Mutating an antibody Fv against a Helicobacter DUF493 protein

The target is a DUF493 domain-containing protein from Helicobacter: MQTLEGKPQIDYPTQWEYRLIGSQREALLALIEEVIEHPSVIKDGQQSSGGKFVSVIVQTLVQDEAERDRIFMRFKQSSVVNLVL

The starting Fv, with each chain numbered sequentially: VH: QVQLQQSGSEMARPGASVKLPCKASGDTFTSYLIHWVKQRHGHGPEWIGNIDPKNGNTNYAEKFKNKVTLTVDRSSRTVYMHLSRLTSEDSAVYYCTRQEYFEFGDYWGQGTSLTVSS VL: DILMTQTPLSLPVSLGDQASISCRSSQNIVSRYYISSLEWYLQRPGQSPKLLIYKKSRRASGVPDRFSGSGSGTDFTLKISRVEAEDLGIYYCFQNNPVINTFGGGTKLEIK

Computed backbone of the complex, before any changes:
Amino acid sequence: MQTLEGKPQIDYPTQWEYRLIGSQREALLALIEEVIEHPSVIKDGQQSSGGKFVSVIVQTLVQDEAERDRIFMRFKQSSVVNLVL
Amino acid sequence: QVQLQQSGSEMARPGASVKLPCKASGDTFTSYLIHWVKQRHGHGPEWIGNIDPKNGNTNYAEKFKNKVTLTVDRSSRTVYMHLSRLTSEDSAVYYCTRQEYFEFGDYWGQGTSLTVSS
Amino acid sequence: DILMTQTPLSLPVSLGDQASISCRSSQNIVSRYYISSLEWYLQRPGQSPKLLIYKKSRRASGVPDRFSGSGSGTDFTLKISRVEAEDLGIYYCFQNNPVINTFGGGTKLEIK
Repeated sequence: MQTLEGKPQIDYPTQWEYRLIGSQREALLALIEEVIEHPSVIKDGQQSSGGKFVSVIVQTLVQDEAERDRIFMRFKQSSVVNLVL
Repeated sequence: QVQLQQSGSEMARPGASVKLPCKASGDTFTSYLIHWVKQRHGHGPEWIGNIDPKNGNTNYAEKFKNKVTLTVDRSSRTVYMHLSRLTSEDSAVYYCTRQEYFEFGDYWGQGTSLTVSS
Repeated sequence: DILMTQTPLSLPVSLGDQASISCRSSQNIVSRYYISSLEWYLQRPGQSPKLLIYKKSRRASGVPDRFSGSGSGTDFTLKISRVEAEDLGIYYCFQNNPVINTFGGGTKLEIK
């Protein structure tokens, strides 16, 4: 939760975080490599109880709001992603 | 346009400490990481570390973790590299740089030439 | 840390030759922990390094198309299709991400 007070004002470019939830970690990593254009850090997220879902967090630079939203939509539209945050 | 202003020359004695400034001008200061690079005469460049001016978070190359501390003063838009326990091996040119995305156009300061001599 | 190893250390050429410089990383620059840019720099005497290539193969602005970069995984190559006098100097590969950044040891491109 980077900015919770008042109207969000974001100076771009900025670091941004996406959480991808899916069933196959390697597929999520391949998607991240395909979608992300800037040098980035990737972190493991929590695994679901039962081990059916995995979470991968990518922290990346985004140039402007349009790029931020385009990345989100590309993640959301992929068949390997169950949920993007 | 962004410019990174560094001092031209610094002199110090062995055992002392020095604080090298890198002042940013131009657009948003807090949007990019600032990196530092060491280059001894006749040697290749070495990455020292970086700092996020927004929050002061740092990352260091292992070789430099006990030699270097990076700090930021947002009000003056200046990043400082603190070098401690100087030896003759610390004599080098020190660059600060800012990388805009993947794209070309790394912004490099002109470099500070540090001389450590007894 | 990610180590970057360049070969050769010195590359003597004649003007007009093709030149090829290799860089090897100690681990994949795209991994479960980060996505890095693989970059190439040229440093001429008395100057700071200047960016030639980023993201393995994209030329920086103003860089002639005789420079090309390629590679994947851990093995990367910079090629110069026809060496000109202004291309002489020391070439460095560089891996770059927000946390870990590493220069290669350099390759000196020089006249035979």

Nothing here has been assayed: all structures and effects on binding are a model's predictions.

Problem: How does VL I35L, in CDR-L1, affect recognition of the target?

Solution: Predicted recognition improves greatly. I35 packs against target I32, I36, S40 and I42, whereas leucine rests on target E33 and I36, keeping the backbone hydrogen bond to S40. Nearby, VL R32 moves away from the like-charged target R25, and VL K55 shifts its hydrogen bond from the backbone of target E37 to that of I36. Leucine branches farther from the backbone, which may let the loop settle more comfortably. This candidate becomes the working design.

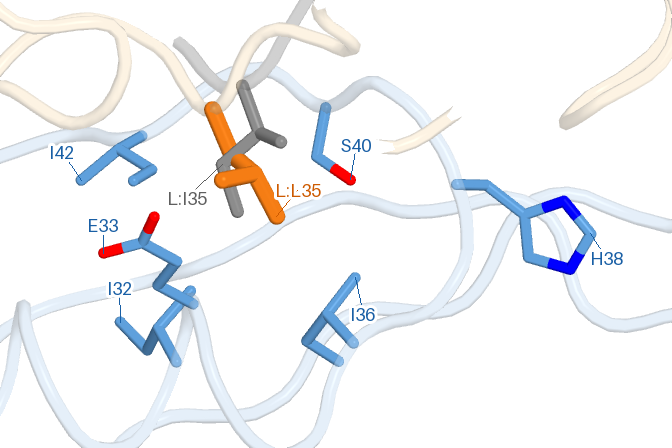
VL I35L, with the old side chain gray, the new one orange, and target residues including I32, E33, I36 and S40 blue. Only one of the repeated predictions is pictured each time, with dashes for its possible hydrogen bonds; only those that persist from model to model count as bonds in the text.

Problem: Say we engineer VH S31T into CDR-H1. Gain, loss, or no real change in binding?

Solution: No real change is predicted. Serine lies against target P13 and hydrogen-bonds to its backbone. Threonine keeps the packing without the bond, suggesting that the bond contributes little. Serine stays.

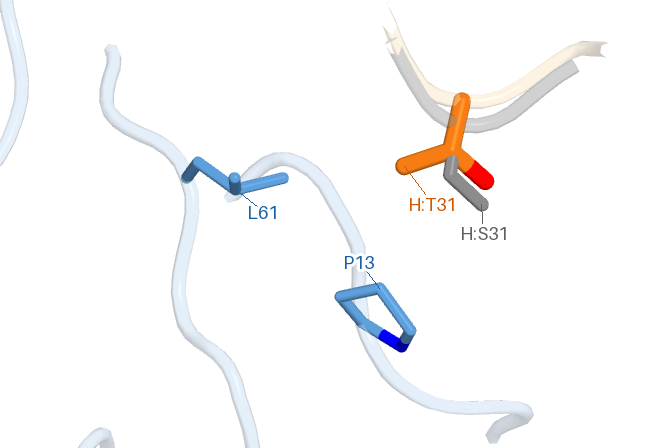
VH S31T beside target P13 and L61.

Problem: Briefly, what does VH F102K + VL S37L do to binding?

Solution: It improves predicted binding. In CDR-H3, F102 lies against target H38, while lysine lies against E37, whose negative charge should suit it. In CDR-L1, S37 touches target P39, and the larger, nonpolar leucine covers H38 as well. VL Y34 and N96 pick up target V41 and P39 respectively, although VH Y32 loses target P13 and L61. Neither mutation can be credited separately, and both enter the working design.

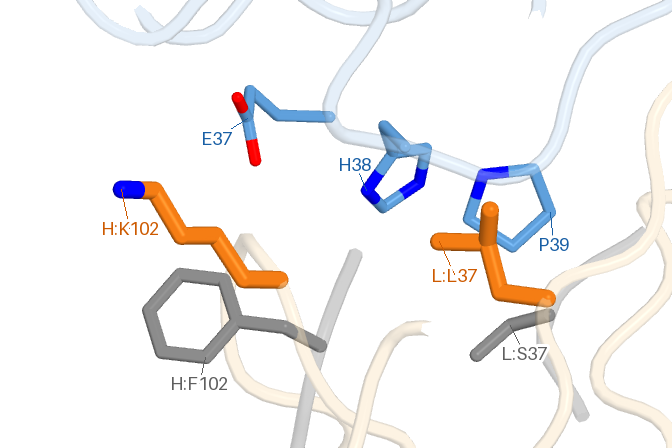
VH F102K + VL S37L with target E37, H38 and P39.

Problem: If we make VH D106S, in CDR-H3, do we lose affinity?

Solution: No, predicted affinity rises. Neither side chain has a lasting contact with the target, but VH Y32 regains target P13 and L61, and VH Y101 adds a hydrogen bond to the L61 backbone. The effect is probably indirect, through the loop's shape or the removal of negative charge facing an acidic surface. The mutation is carried forward.

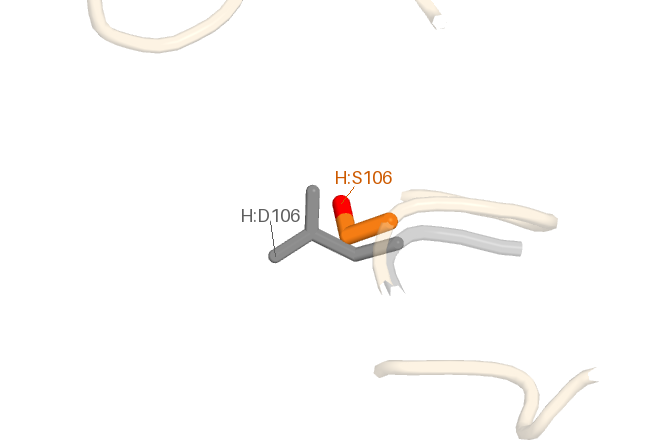
VH D106S, with no target residue near enough to show.

Problem: Does VL Y33S, in CDR-L1, disrupt association with the target?

Solution: No, modelled association is about the same. Tyrosine and serine both make a backbone-to-backbone hydrogen bond with target I42, on a strand, and such a bond needs no aromatic ring. VL R32 also comes to rest against target R25. The working design keeps tyrosine.

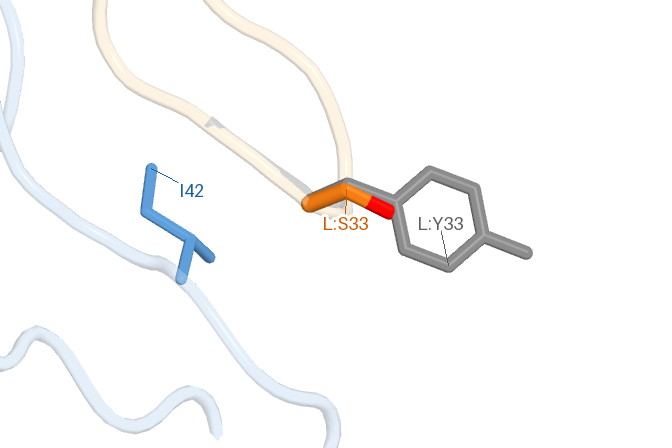
VL Y33S next to target I42.

Problem: What is the effect of VH Y32R + VL S31V on recognition?

Solution: Predicted recognition suffers. The VH Y32 ring sits against the nonpolar target P13 and L61, whereas arginine only grazes Q63. VL S31 brushes target L29 and I42, valine brushes only I42, and VL Y34 loses target V41. Losing the ring's packing is a plausible cause, but either mutation could be responsible. Neither is kept.

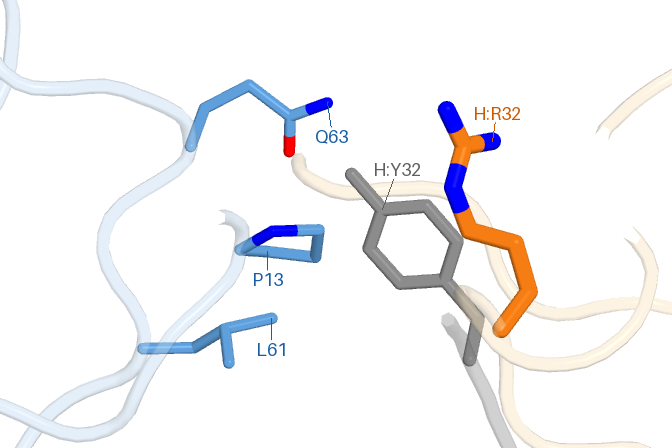
VH Y32R, from this pair, with target P13, L61 and Q63.

Problem: Suppose we put VH K54F into CDR-H2. Does binding gain, lose or hold steady?

Solution: It holds steady in the prediction. In the working design lysine only skims target P13, and phenylalanine finds no consistent partner. The position seems too peripheral for a hydrophobic ring to help, and lysine remains.

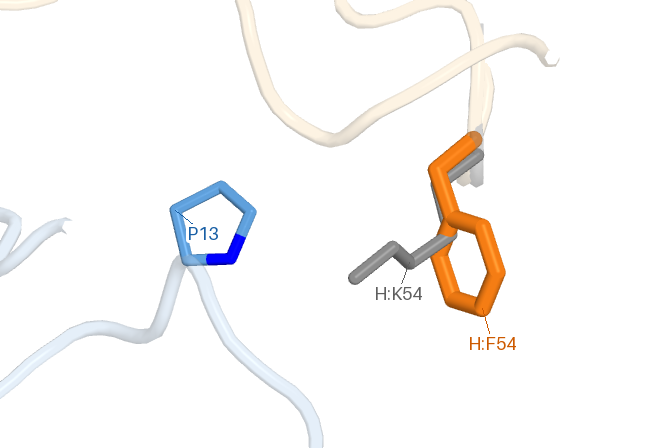
VH K54F near target P13.

Problem: In short, how does VL S31R bear on binding?

Solution: It impairs predicted binding. Serine lightly touches target L29 and I42, and arginine just reaches I42, a difference too small to explain the loss. Since the candidate carrying valine here also fell back, this part of CDR-L1 may prefer a small polar residue. Serine is retained.

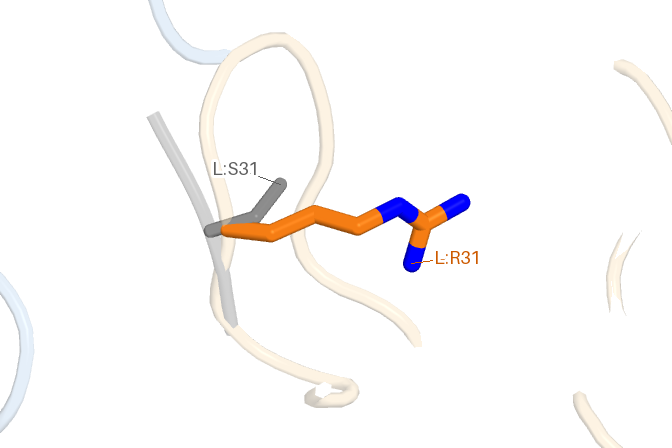
VL S31R, shown without any target residue in range.

Problem: Does making VH E103K, in CDR-H3, cost affinity?

Solution: No, predicted affinity is essentially kept. Neither glutamate nor lysine engages the target consistently. Even a charge reversal does little here, so making CDR-H3 more positive is evidently no general recipe. The working design is unchanged.

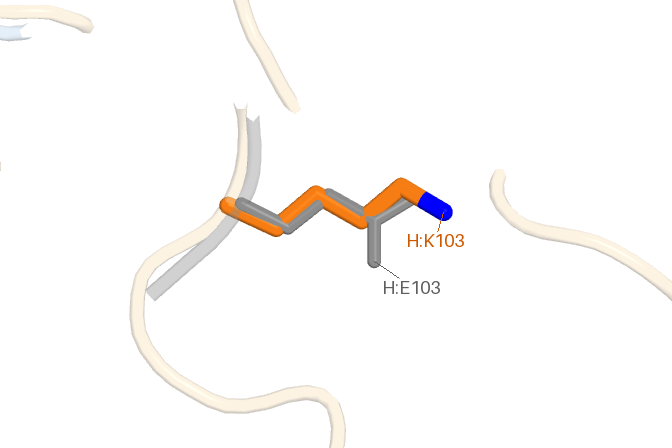
VH E103K, with no target residue close enough to draw.

Problem: Is association with the target disrupted by VL L35D?

Solution: Yes, predicted association is severely disrupted. Leucine packs against target E33 and I36 while its backbone pairs with S40. With aspartate, the model cannot place the binder reliably, so new contacts cannot be described. A short, charged side chain probably pays heavily for burial beside I36 and the acidic E33. Leucine stays.

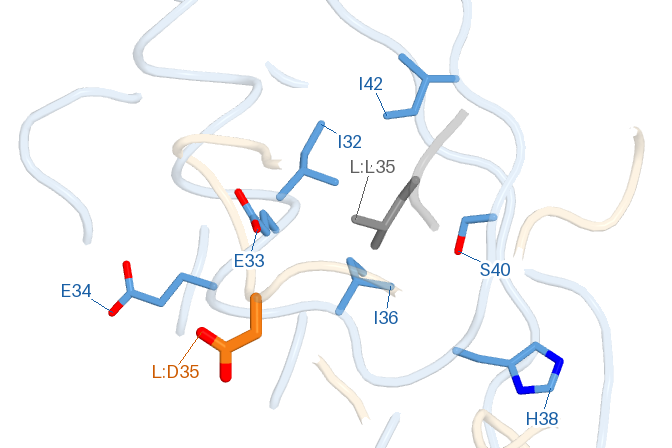
VL L35D overlaid on the working design's pose, among target residues including I32, E33, I36 and S40.

Problem: How well does the binder recognise the target after VL R32M?

Solution: Predicted recognition looks essentially the same. Arginine forms a salt bridge with target D44 but sits near the positive R25. Methionine gives up both interactions and packs against target R25, L29, I42, D44 and V56, while VH Q99 gains target H38. The added packing and relief from repulsion may roughly offset the lost bridge. Arginine is kept.

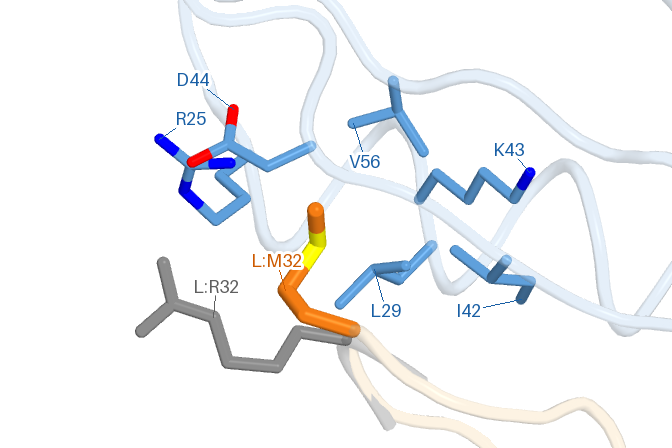
VL R32M with target R25, L29, I42, D44 and V56.

Problem: Say we introduce VH Y101F + VL P98I. Gain, loss, or no real change?

Solution: A large predicted loss. VH Y101 packs against target E37, H38, L61, V62, Q63 and E67. Its backbone hydrogen-bonds to H38, and its hydroxyl is the likely source of its bonds to E67 and the L61 backbone. Phenylalanine makes none of these bonds and only grazes target H38, P39 and Q63.

In CDR-L3, P98 spans target P39, S40 and V41, while isoleucine holds only P39. VH K102 and VL Y34 also lose target E37 and V41 respectively. The missing hydroxyl and the loss of proline's rigidity could each matter, and this pair cannot separate them. Both mutations are dropped.

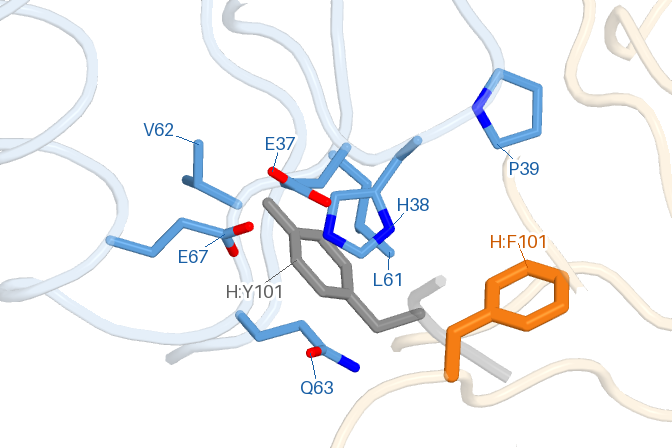
VH Y101F, from this pair, with target residues including H38, L61, Q63 and E67.

Problem: Briefly, what about VH Y32F and binding?

Solution: Little or no predicted effect. Phenylalanine packs against target P13 and L61 just as tyrosine does, so the ring appears to do the work and the hydroxyl is dispensable. Tyrosine remains in the working design.

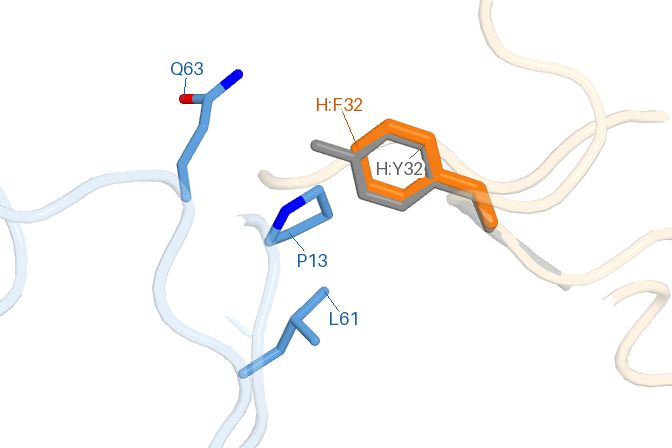
VH Y32F with target P13, L61 and Q63.

Problem: If we make VL Y33N, does affinity fall?

Solution: No, computed affinity is about level. Asparagine preserves tyrosine's backbone hydrogen bond with target I42, and VL R32 leans on target R25, as it does with serine here. The side chain again seems unimportant, and the mutation is not adopted.

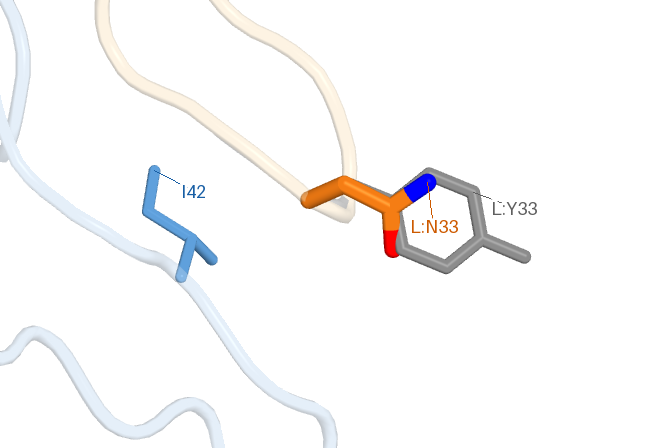
VL Y33N beside target I42.

Problem: Does VH K54G + VL L35D disrupt the association?

Solution: Yes, the predicted disruption is severe. No dependable complex emerges to compare with leucine's hold on target E33, I36 and S40, or lysine's faint touch on target P13. VL L35D does similar damage alone, so it suffices to explain the result, and the effect of VH K54G stays unknown. Neither is kept.

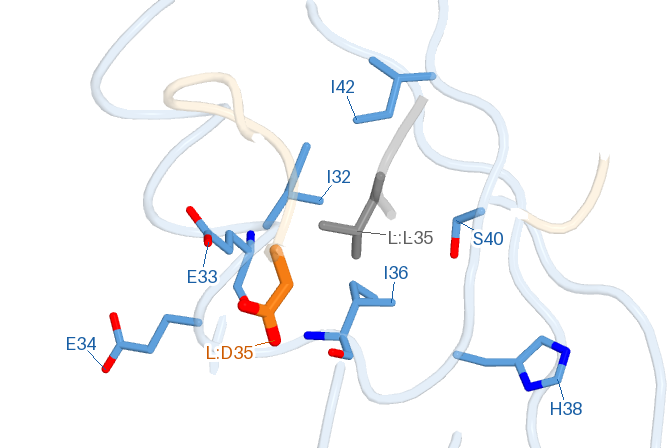
VL L35D, from this pair, superimposed on the working design's pose near target I32, E33, I36 and S40.

Problem: What happens to recognition with VL Y33M + VL Y34W?

Solution: Predicted recognition is much the same. Methionine keeps the backbone bond to target I42, and VL R32 again meets target R25. Y34 packs against target V41, while the bulkier tryptophan only skims S40, V41 and I42. The larger ring seems to be accommodated without finding a snug fit. Both tyrosines stay.

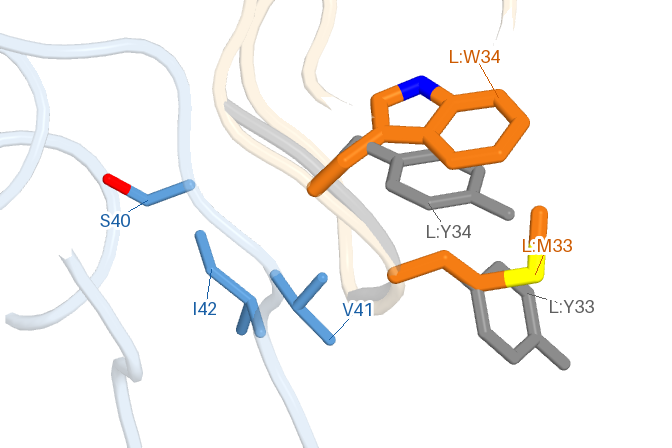
VL Y33M + VL Y34W along target S40, V41 and I42.

Problem: Suppose we build in VL Y33D. Gain, loss, or neither?

Solution: Neither, by prediction. Aspartate maintains the same backbone hydrogen bond with target I42. Its harmlessness here, in contrast to VL position 35, suggests that this side chain faces solvent, where a charge costs little. The working design is unchanged.

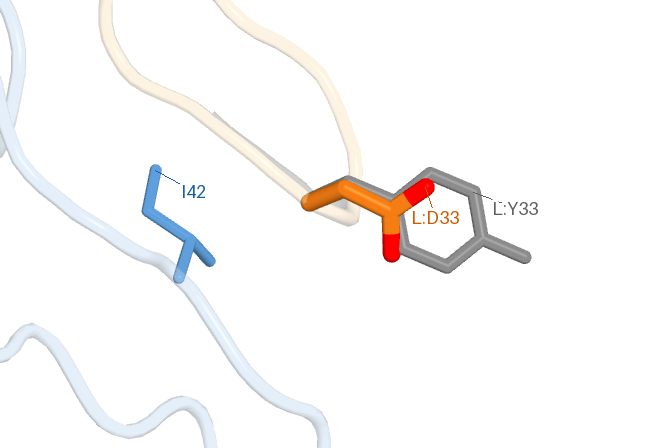
VL Y33D alongside target I42.

Problem: In brief, how does VL N96I, in CDR-L3, affect binding?

Solution: It has no appreciable predicted effect. Asparagine and isoleucine both pack against target P39, and VH Q99 gains a contact with target H38. Extra hydrophobicity apparently adds little here, so asparagine stays.

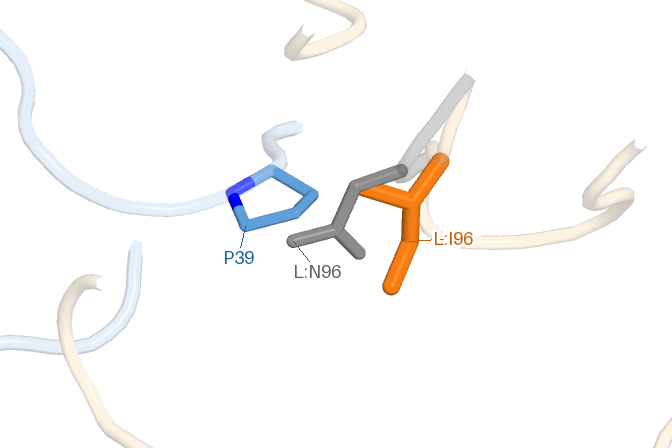
VL N96I against target P39.

The best design overall carries VL I35L + VL S37L + VH F102K + VH D106S. It is predicted to bind far better than the start, with a confidently modelled interface: VH: QVQLQQSGSEMARPGASVKLPCKASGDTFTSYLIHWVKQRHGHGPEWIGNIDPKNGNTNYAEKFKNKVTLTVDRSSRTVYMHLSRLTSEDSAVYYCTRQEYKEFGSYWGQGTSLTVSS VL: DILMTQTPLSLPVSLGDQASISCRSSQNIVSRYYLSLLEWYLQRPGQSPKLLIYKKSRRASGVPDRFSGSGSGTDFTLKISRVEAEDLGIYYCFQNNPVINTFGGGTKLEIK

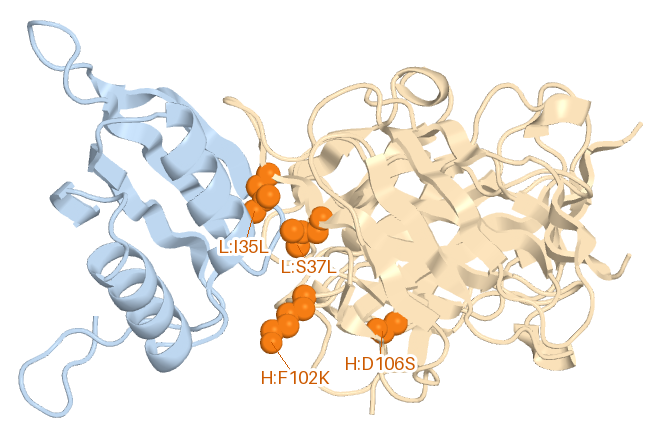
The whole final complex, with the target pale blue, the binder pale orange and the side chains that differ from the start as orange spheres.

The predictions favor a binder that follows the target from the helix bearing E33, through the I36 to P39 loop, onto the S40 to I42 strand. CDR-L1 pairs with that strand through the backbones of VL positions 33 and 35. Position 33 accepts every side chain tried, but 35 calls for a nonpolar one, with leucine well ahead of isoleucine. Positive residues complement the acidic surface, with VL K56 bridging to target E33 and VL K55 and R58 to target E37.

VH Y101 carries an extensive network around target H38, L61 and E67, and is best preserved along with VL P98, since replacing them together is very costly. The models favor an aromatic ring at VH 32 over target P13 and L61, VH K102 together with VL L37 over the target loop, and serine rather than aspartate at VH 106.

They disfavor aspartate at VL 35 above all, along with arginine at VL 31 and the pairing of VH Y32R with VL S31V. The substitutions tried alone at VH 31, 54 and 103 and at VL 32 and 96 make little predicted difference, so added contacts or hydrophobicity are not enough by themselves.